# Fitting a minibinder to a Bacteroidales peptidyl-prolyl cis-trans isomerase

The surface this binder covers is assembled from strands, helices and loops, and it mixes aromatic and aliphatic side chains with charged ones. It belongs to a peptidyl-prolyl cis-trans isomerase from Bacteroidales, and the binder is a helical protein of 89 residues.

The target sequence: MSLKHKEYKEANERFLKENLTEEEVMELPCGVQYKILLRGNGPVPTAKSTVKVHYRGTLIDGKVFDDSFARKRPETFRVKDVIEGWQEALKAMPTGSRWIIYIPYELGYGTRACGNIPAYSTLIFEVELQGVKG

The starting binder: MSALEELERAAEDLRSNPPESPEEARRKLERVINAIERLKEEGKGEEEAIDRLLEILRKYKESGAEGASMLQVIAALFNYIKRAASLLR

Co-folded model of the target and the binder:
Amino acid sequence: MSLKHKEYKEANERFLKENLTEEEVMELPCGVQYKILLRGNGPVPTAKSTVKVHYRGTLIDGKVFDDSFARKRPETFRVKDVIEGWQEALKAMPTGSRWIIYIPYELGYGTRACGNIPAYSTLIFEVELQGVKG
Amino acid sequence: MSALEELERAAEDLRSNPPESPEEARRKLERVINAIERLKEEGKGEEEAIDRLLEILRKYKESGAEGASMLQVIAALFNYIKRAASLLR
């Protein structure tokens, strides 16, 4: 691993350690962290659910890698088909909620680059859970 | 070359060289789909998991999706490959 890759990996890991010190930030048993921006009162998805979401994904330096709001349409996903960090967050998230979730790379795209997402990236998503079926 | 090796190569190309046009996306997704269909024909892997993966891939091929849709495809695809490689050793 090059020095730049090691430094980036450590920056992403340090981000999560520092983020967890914020009082409003909570952590799921799997290691996903979250902050509730709006608490919903609807059903919580299960592993078998299909969800309708709006979301924006960013890296720790603020670079946006995905944004359903920019596309002006929500996306529909089966919970089992998304990255593990999303699966765990959605199964804790009442419908109607808006959260920021912080996903360690092990629960995201891992140790290899994926498109514009570098290896070892912490993924930050603002997620608006609009609907759930199943 | 085995169907799993073909799938791994097609998946790695998609991950490492993201398509820059809807036509390129369709071509790369078709290559992945063909490898998975070959794996299904050979009776390898879990048929339900293969069918779900094919459904995802065909949806995104037809839409010409890029960006978030491609990231979701890659997530589902590599989760499947990891399990398939473990099971077929």
């Amino acid at each position: 691993m090059s020095l730049k890759h090691k430094e980036y990996k450590e920056a992403n890991e340090r981000f999560l350690k520092e983020n967890l010190t914020e009082e409003e930030v909570m952590e799921l048993p799997c290691g996903v962290q979250y902050k509730i921006l709006l608490r919903g009162n609807g059903p919580v998805p299960t592993a078998k659910s299909t969800v309708k979401v709006h979301y924006r994904g960013t890296l720790i330096d603020g670079k946006v890698f995905d944004d359903s709001f920019a596309r002006k349409r929500p996306e529909t996903f089966r919970v089992k088909d998304v990255i593990e960090g999303w699966q765990e967050a959605l199964k804790a998230m009442p419908t109607g909620s808006r959260w920021i979730i912080y996903i360690p790379y092990e629960l995201g795209y891992g140790t290899r680059a994926c498109g514009n997402i570098p290896a070892y990236s912490t993924l930050i998503f603002e997620v608006e859970l609009q609907g759930v079926k199943g | 070359m085995s169907a799993l090796e073909e799938l791994e190569r097609a998946a790695e190309d998609l991950r490492s060289n993201p398509p820059e046009s809807p036509e390129e996306a369709r071509r790369k997704l078709e290559r992945v789909i063909n490898a998975i269909e070959r794996l299904k024909e050979e009776g390898k892997g879990e048929e339900e998991a293969i069918d779900r993966l094919l459904e995802i891939l065909r949806k995104y091929k037809e839409s010409g999706a890029e960006g978030a849709s491609m990231l979701q495809v890659i997530a589902a695809l590599f989760n499947y490959i990891k399990r398939a490689a473990s099971l077929l050793r």

Every structure and binding verdict here comes from computation, with no experiment behind it. Each candidate is built on the best design so far, called the parent sequence, and is compared with it.

## Ala68Leu and Gln72Tyr

After Ala68Leu in a loop and Gln72Tyr in helix 4, does the binder hold the target more or less avidly? More avidly, the prediction says, and both replacements are carried forward.

Gln72 rests against target Phe77 alone. Tyrosine keeps that contact, extends to target Asp81 and Val82, and hydrogen-bonds to Asp81 and the Arg78 backbone. Leu68 gives up alanine's contact with target Asp66, while the backbone of binder Glu66 gains a hydrogen bond to target Arg73. Tyrosine is the likelier source of the gain, but this candidate cannot separate the replacements.

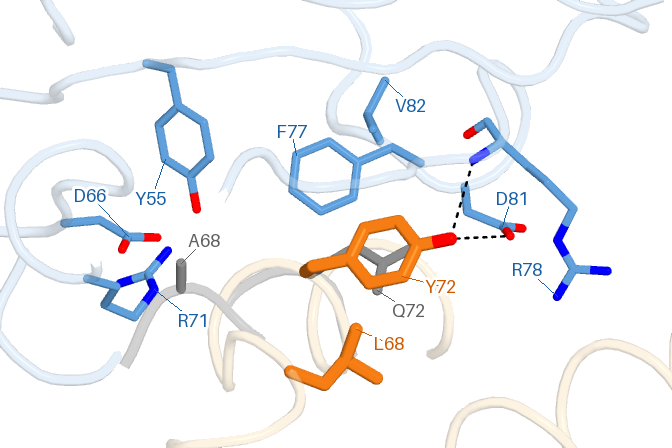
Gln72Tyr and Ala68Leu near target Asp66, Phe77, Arg78, Asp81 and Val82, with old side chains gray, new ones orange and target residues blue. Here and below, any dashes link polar atoms that lie close in one sampled model; the text goes by what most predictions agree on, which may be fewer bonds.

## Ile56His

How does Ile56His, in helix 3, fare against the parent sequence? It is predicted to fare worse, so isoleucine stays.

Ile56 lies against target Asp81, whereas histidine finds no lasting partner. Binder Tyr72 and Glu66 lose their hydrogen bonds to target Arg78 and Arg73, and binder Pro18 leaves target Gly115. New contacts, including a salt bridge from binder Arg83 to target Asp81, apparently fail to compensate.

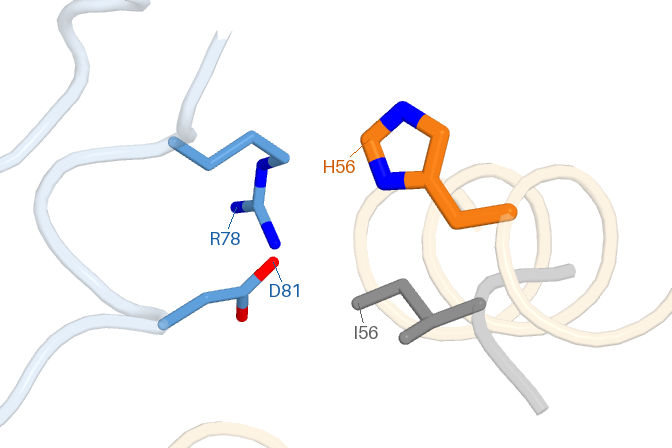
Ile56His beside target Arg78 and Asp81.

## Ile36Val

Does Ile36Val, in helix 2, damage binding? It doesn't; predicted binding improves, and valine joins the parent sequence.

The side chain becomes one carbon smaller, but neither version touches the target steadily. The contacts do not explain this gain.

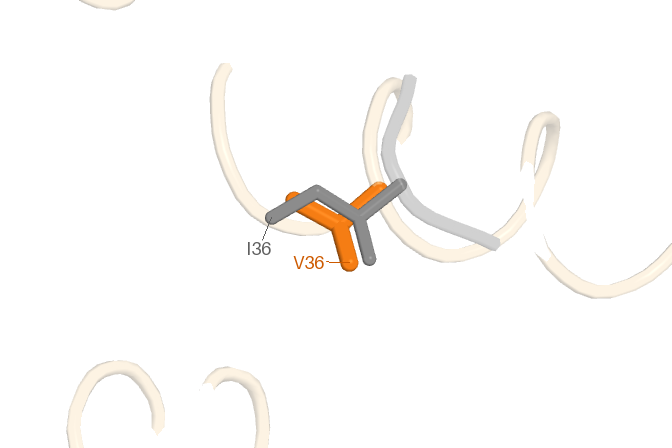
Ile36Val, with no target residue near enough to be drawn.

## Leu71Tyr

Is the candidate with Leu71Tyr, in helix 4, a stronger binder? Yes, it is predicted to be stronger, and it becomes the parent sequence.

Leucine already sits among target Phe65, Asp66, Tyr109 and Ile117, with its backbone hydrogen-bonded to Tyr109. Tyrosine preserves all this, adds packing against target Cys114 and hydrogen-bonds to the backbone of target Asn116. Its ring probably fills this largely nonpolar site better while delivering a hydroxyl to a backbone partner.

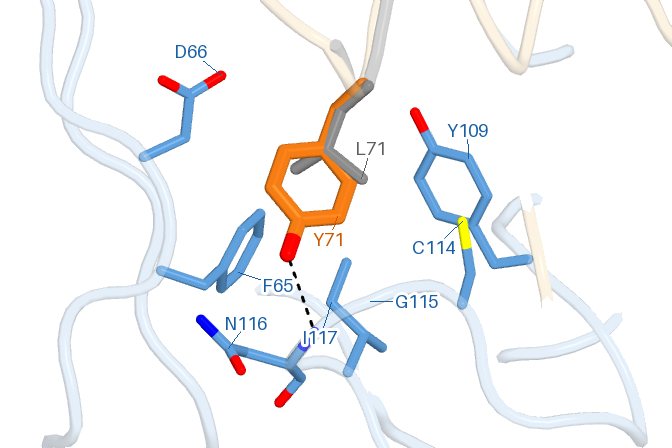
Leu71Tyr among target Phe65, Asp66, Tyr109, Cys114, Asn116 and Ile117.

## Tyr72Phe

Can the Tyr72Phe candidate out-bind the parent sequence? No, its predicted binding falls short, and tyrosine stays.

Phenylalanine is tyrosine without the hydroxyl. It still meets target Phe77, Asp81 and Val82, but the hydrogen bonds to Asp81 and the Arg78 backbone disappear. Since the packing survives, and binder Ile74 even gains contact with target Tyr109, those bonds seem to matter in their own right.

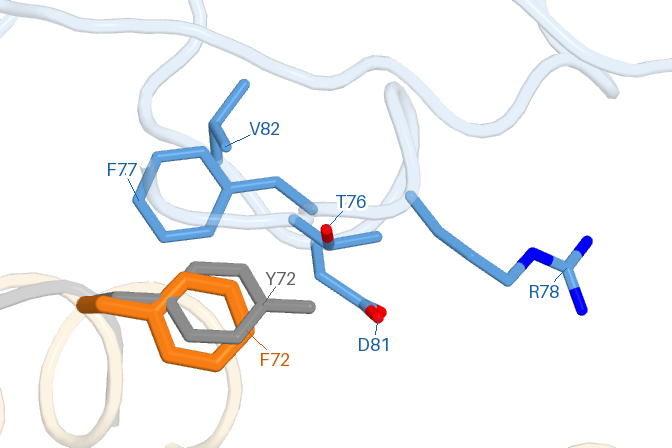
Tyr72Phe beside target Phe77, Arg78, Asp81 and Val82.

## Ala65Glu

With Ala65Glu in the loop before helix 4, is the target bound more or less avidly? Far less avidly, by the prediction, so alanine remains.

Ala65 only grazes target Arg71. Glutamate might seem a natural partner for that arginine, yet it makes no stable target contact, and the bond between the backbones of binder Arg15 and target Gly115 is lost. The binder may sit differently, though the contacts hardly account for so large a drop.

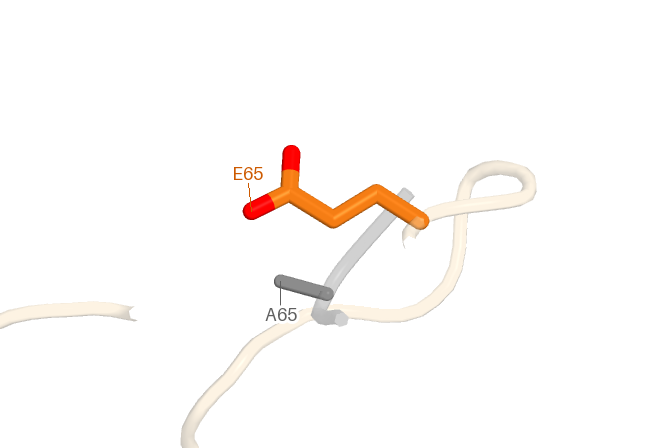
Ala65Glu, with the old binder laid onto the new pose and no target residue close enough to draw.

## Tyr71Asn

How does Tyr71Asn compare with the parent sequence? Its computed binding is far worse, and it is set aside.

Asparagine retains only the backbone hydrogen bond to target Tyr109. The packing against target Phe65, Asp66, Tyr109, Cys114 and Ile117 goes, as does the bond to Asn116. A short polar side chain presumably can neither fill this site nor reach the hydroxyl's partner.

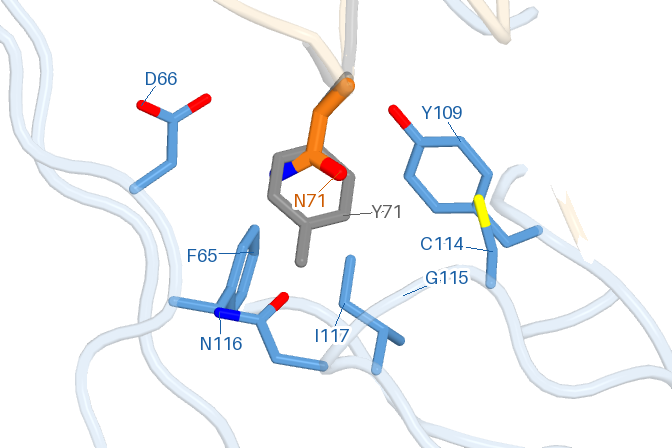
Tyr71Asn among target Phe65, Asp66, Tyr109, Cys114, Asn116 and Ile117.

## Met70Arg

Does Met70Arg, in helix 4, harm binding? It does; predicted binding suffers badly, and methionine is kept.

Met70 merely brushes target Gly115. With arginine, the binder cannot be placed reliably on the target, so there are no new contacts to interpret. A long, charged side chain may be hard to accommodate here, but that is conjecture.

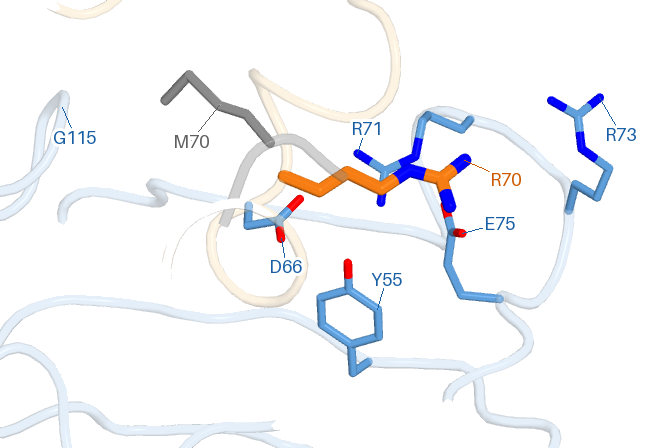
The Met70Arg candidate laid onto the parent's pose, near target Asp66, Arg71, Arg73, Glu75 and Gly115.

## Arg15Trp

Does Arg15Trp, in helix 1, make a stronger binder? No, a weaker one is predicted, and arginine stays.

Arg15 lies against target Arg112 and Cys114 and hydrogen-bonds to the backbones of target Tyr109, Arg112, Ala113 and Gly115, the last through its own backbone. Tryptophan only skims this loop. Arginine's ability to donate several hydrogen bonds apparently outweighs any repulsion from the positive charge of target Arg112.

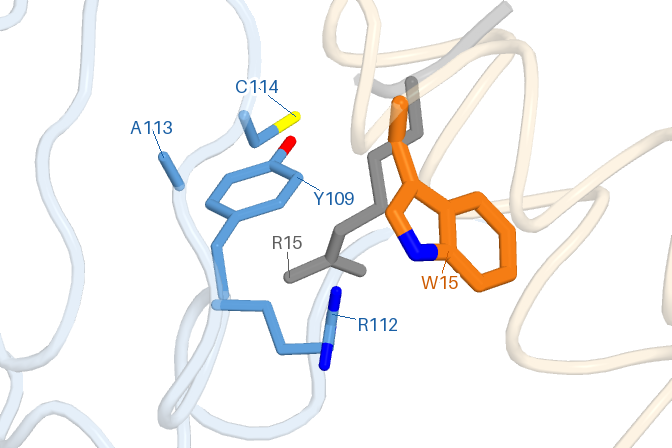
Arg15Trp beside target Tyr109, Arg112, Ala113 and Cys114.

## Ala65Ile and Tyr72Gln

Can a candidate combining Ala65Ile and Tyr72Gln out-bind the parent sequence? No, it falls far short in the prediction, and neither replacement is kept.

Gln72 touches just target Phe77, giving up tyrosine's contacts with Arg78, Asp81 and Val82. Ile65 loses alanine's faint touch on target Arg71. Binder Glu66 also loses its bond to target Arg73, although binder Arg52 gains a salt bridge to target Asp81. The losses at position 72 offer a plausible cause, but isoleucine may share the blame.

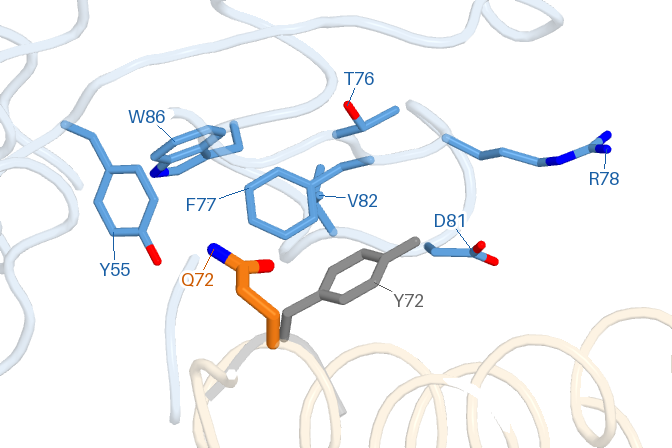
Tyr72Gln beside target Phe77, Arg78, Asp81 and Val82.

## Tyr71Leu and Asn79Asp

After Tyr71Leu and Asn79Asp, both in helix 4, is binding more or less avid? Far less avid, as modelled, so the parent sequence stands.

In the parent, Tyr71 occupies the site beside target Tyr109, and Asn79 hydrogen-bonds to the backbones of target Lys80, Asp81 and Val82. The candidate has no dependable placement. Leucine has already ranked below tyrosine here, and aspartate lacks the amide that lets asparagine donate hydrogen bonds to backbone carbonyls. Both could hurt, in unknown proportions.

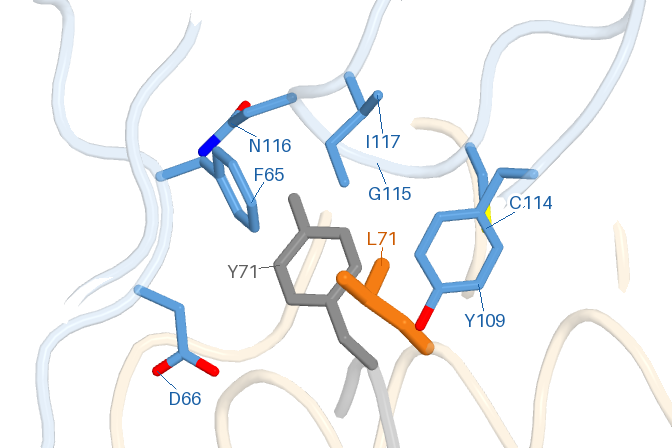
Tyr71Leu with target Phe65, Asp66, Tyr109, Cys114, Asn116 and Ile117.

## Glu12Tyr

How does Glu12Tyr, in helix 1, fare beside the parent sequence? About equally in predicted binding, and glutamate is retained.

A salt bridge to target Arg112 gives way to packing against the same residue, and binder Arg15 no longer has its charge close to that arginine. Aromatic rings often lie favorably against arginine, so one interaction may simply substitute for another.

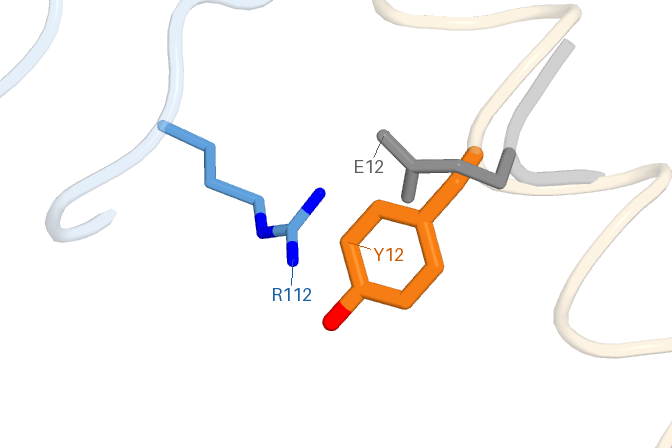
Glu12Tyr next to target Arg112.

## Tyr71Val

Is binding damaged by Tyr71Val? It is; modelled binding suffers greatly, and tyrosine remains.

Valine still touches target Asp66 and Tyr109 and keeps the backbone hydrogen bond to the latter, but it misses Phe65, Cys114, Asn116 and Ile117. Binder Arg15 and Asn79 also lose bonds to the backbones of target Arg112 and Lys80, though Arg15 gains packing against target Ala113. Nonpolar character alone seems insufficient without the length to span the site.

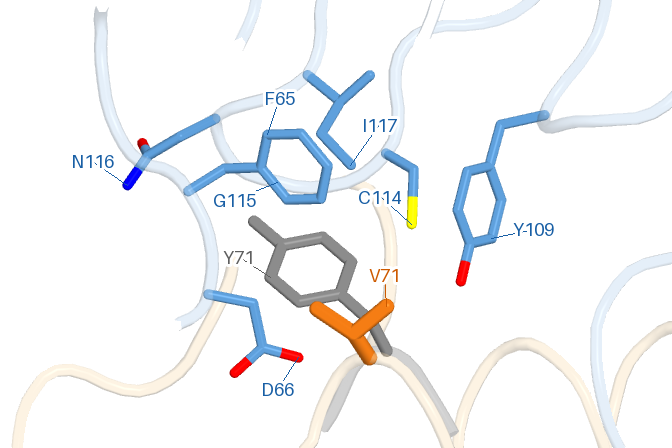
Tyr71Val among target Phe65, Asp66, Tyr109, Cys114, Asn116 and Ile117.

## Tyr72Arg

Is the Tyr72Arg candidate a stronger binder? No, it is predicted to be much weaker and is dropped.

Arginine could in principle pair with target Asp81, but of tyrosine's partners it keeps only Phe77. Binder Glu66 loses its bond to target Arg73, and binder Asn79 its bond to the backbone of target Asp81. A complementary charge appears to be no substitute for a rigid ring with a well-placed hydroxyl.

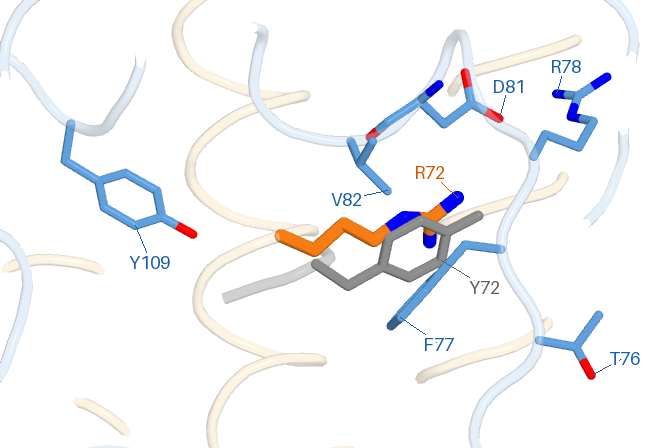
Tyr72Arg beside target Phe77, Arg78, Asp81 and Val82.

## Gly67Lys and Tyr72Trp

Can Gly67Lys in the loop, together with Tyr72Trp, out-bind the parent sequence? No, computed binding falls far short, and neither is adopted.

Gly67 lightly touches target Arg73 and Glu75, while lysine settles against Arg73. Tryptophan keeps target Phe77 and Val82, adds packing against Tyr55 and Trp86, and hydrogen-bonds to Tyr55 and Asp66 in place of Arg78 and Asp81. Binder Glu55 gains a salt bridge to target Arg78, but binder Tyr71 and Ala75 lose contact with target Asp66 and Val82, respectively.

New contacts therefore need not mean a better fit. The larger ring may displace its neighbors, or the loop may need glycine's flexibility; this pair cannot tell us which.

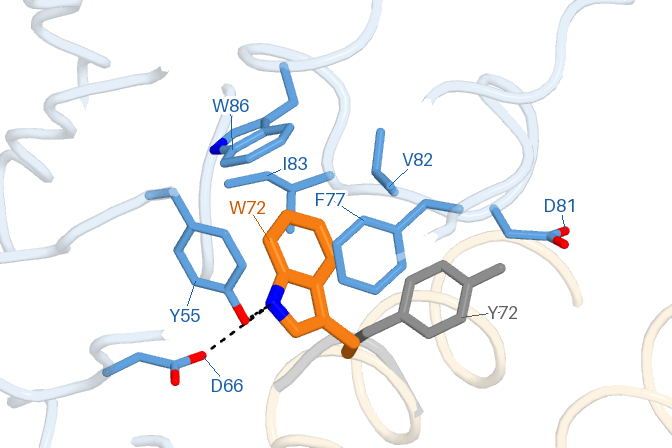
Tyr72Trp among target Tyr55, Asp66, Phe77, Asp81, Val82 and Trp86.

## Tyr72Glu

After Tyr72Glu, does the binder hold on more or less avidly? Far less avidly, the computation suggests, and the parent sequence is unchanged.

No trustworthy arrangement of the complex emerges. Glutamate removes the ring that lies against target Phe77 and Val82, and it would probably bring a negative charge close to target Asp81.

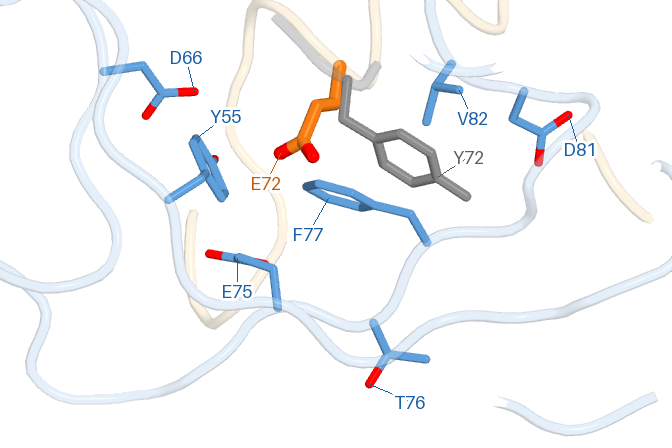
The Tyr72Glu candidate laid onto the parent's pose, near target Asp66, Phe77, Asp81 and Val82.

## What this target wants from a binder

The best design carries Ile36Val, Ala68Leu, Leu71Tyr and Gln72Tyr. It is predicted to bind far better than the starting binder, and its interface is modelled with confidence.

Its sequence: MSALEELERAAEDLRSNPPESPEEARRKLERVINAVERLKEEGKGEEEAIDRLLEILRKYKESGAEGLSMYYVIAALFNYIKRAASLLR

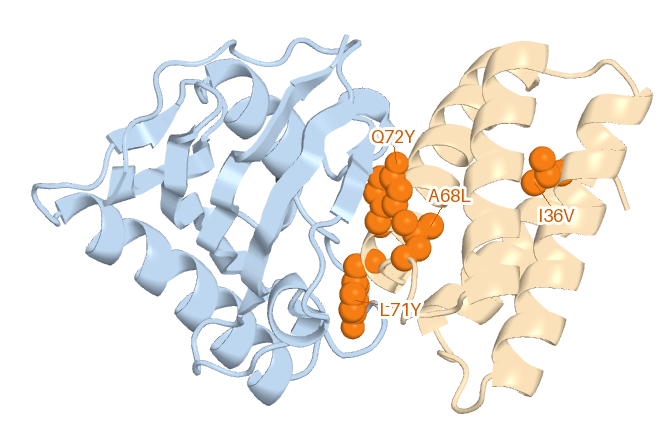
The whole final complex, with the target pale blue, the binder pale orange and the side chains that differ from the start as orange spheres.

The predictions favor neighboring tyrosines on binder helix 4, each combining ring packing with hydrogen bonding. Tyr71 fits among target Phe65, Tyr109, Cys114 and Ile117 and reaches the Asn116 backbone. Tyr72 lies against target Phe77 and Val82 and bonds to Asp81 and the Arg78 backbone.

Around them, the predictions favor arginine at binder position 15, bonding to the backbone of a target loop, and isoleucine at 56, against target Asp81. Binder Asn79 also bonds to the target's backbone, though its contribution is never isolated. Position 12 accepts glutamate or tyrosine, and valine is preferred at 36 for reasons the contacts do not reveal.

The predictions disfavor smaller side chains at 71, a charge or a missing hydroxyl at 72, glutamate at 65 and arginine at 70. Tryptophan at 72, isoleucine at 65 and lysine at 67 are suspect too, although each appears only alongside another replacement. As positions 65 and 70 suggest, a binder residue that scarcely meets the target is not necessarily free to change.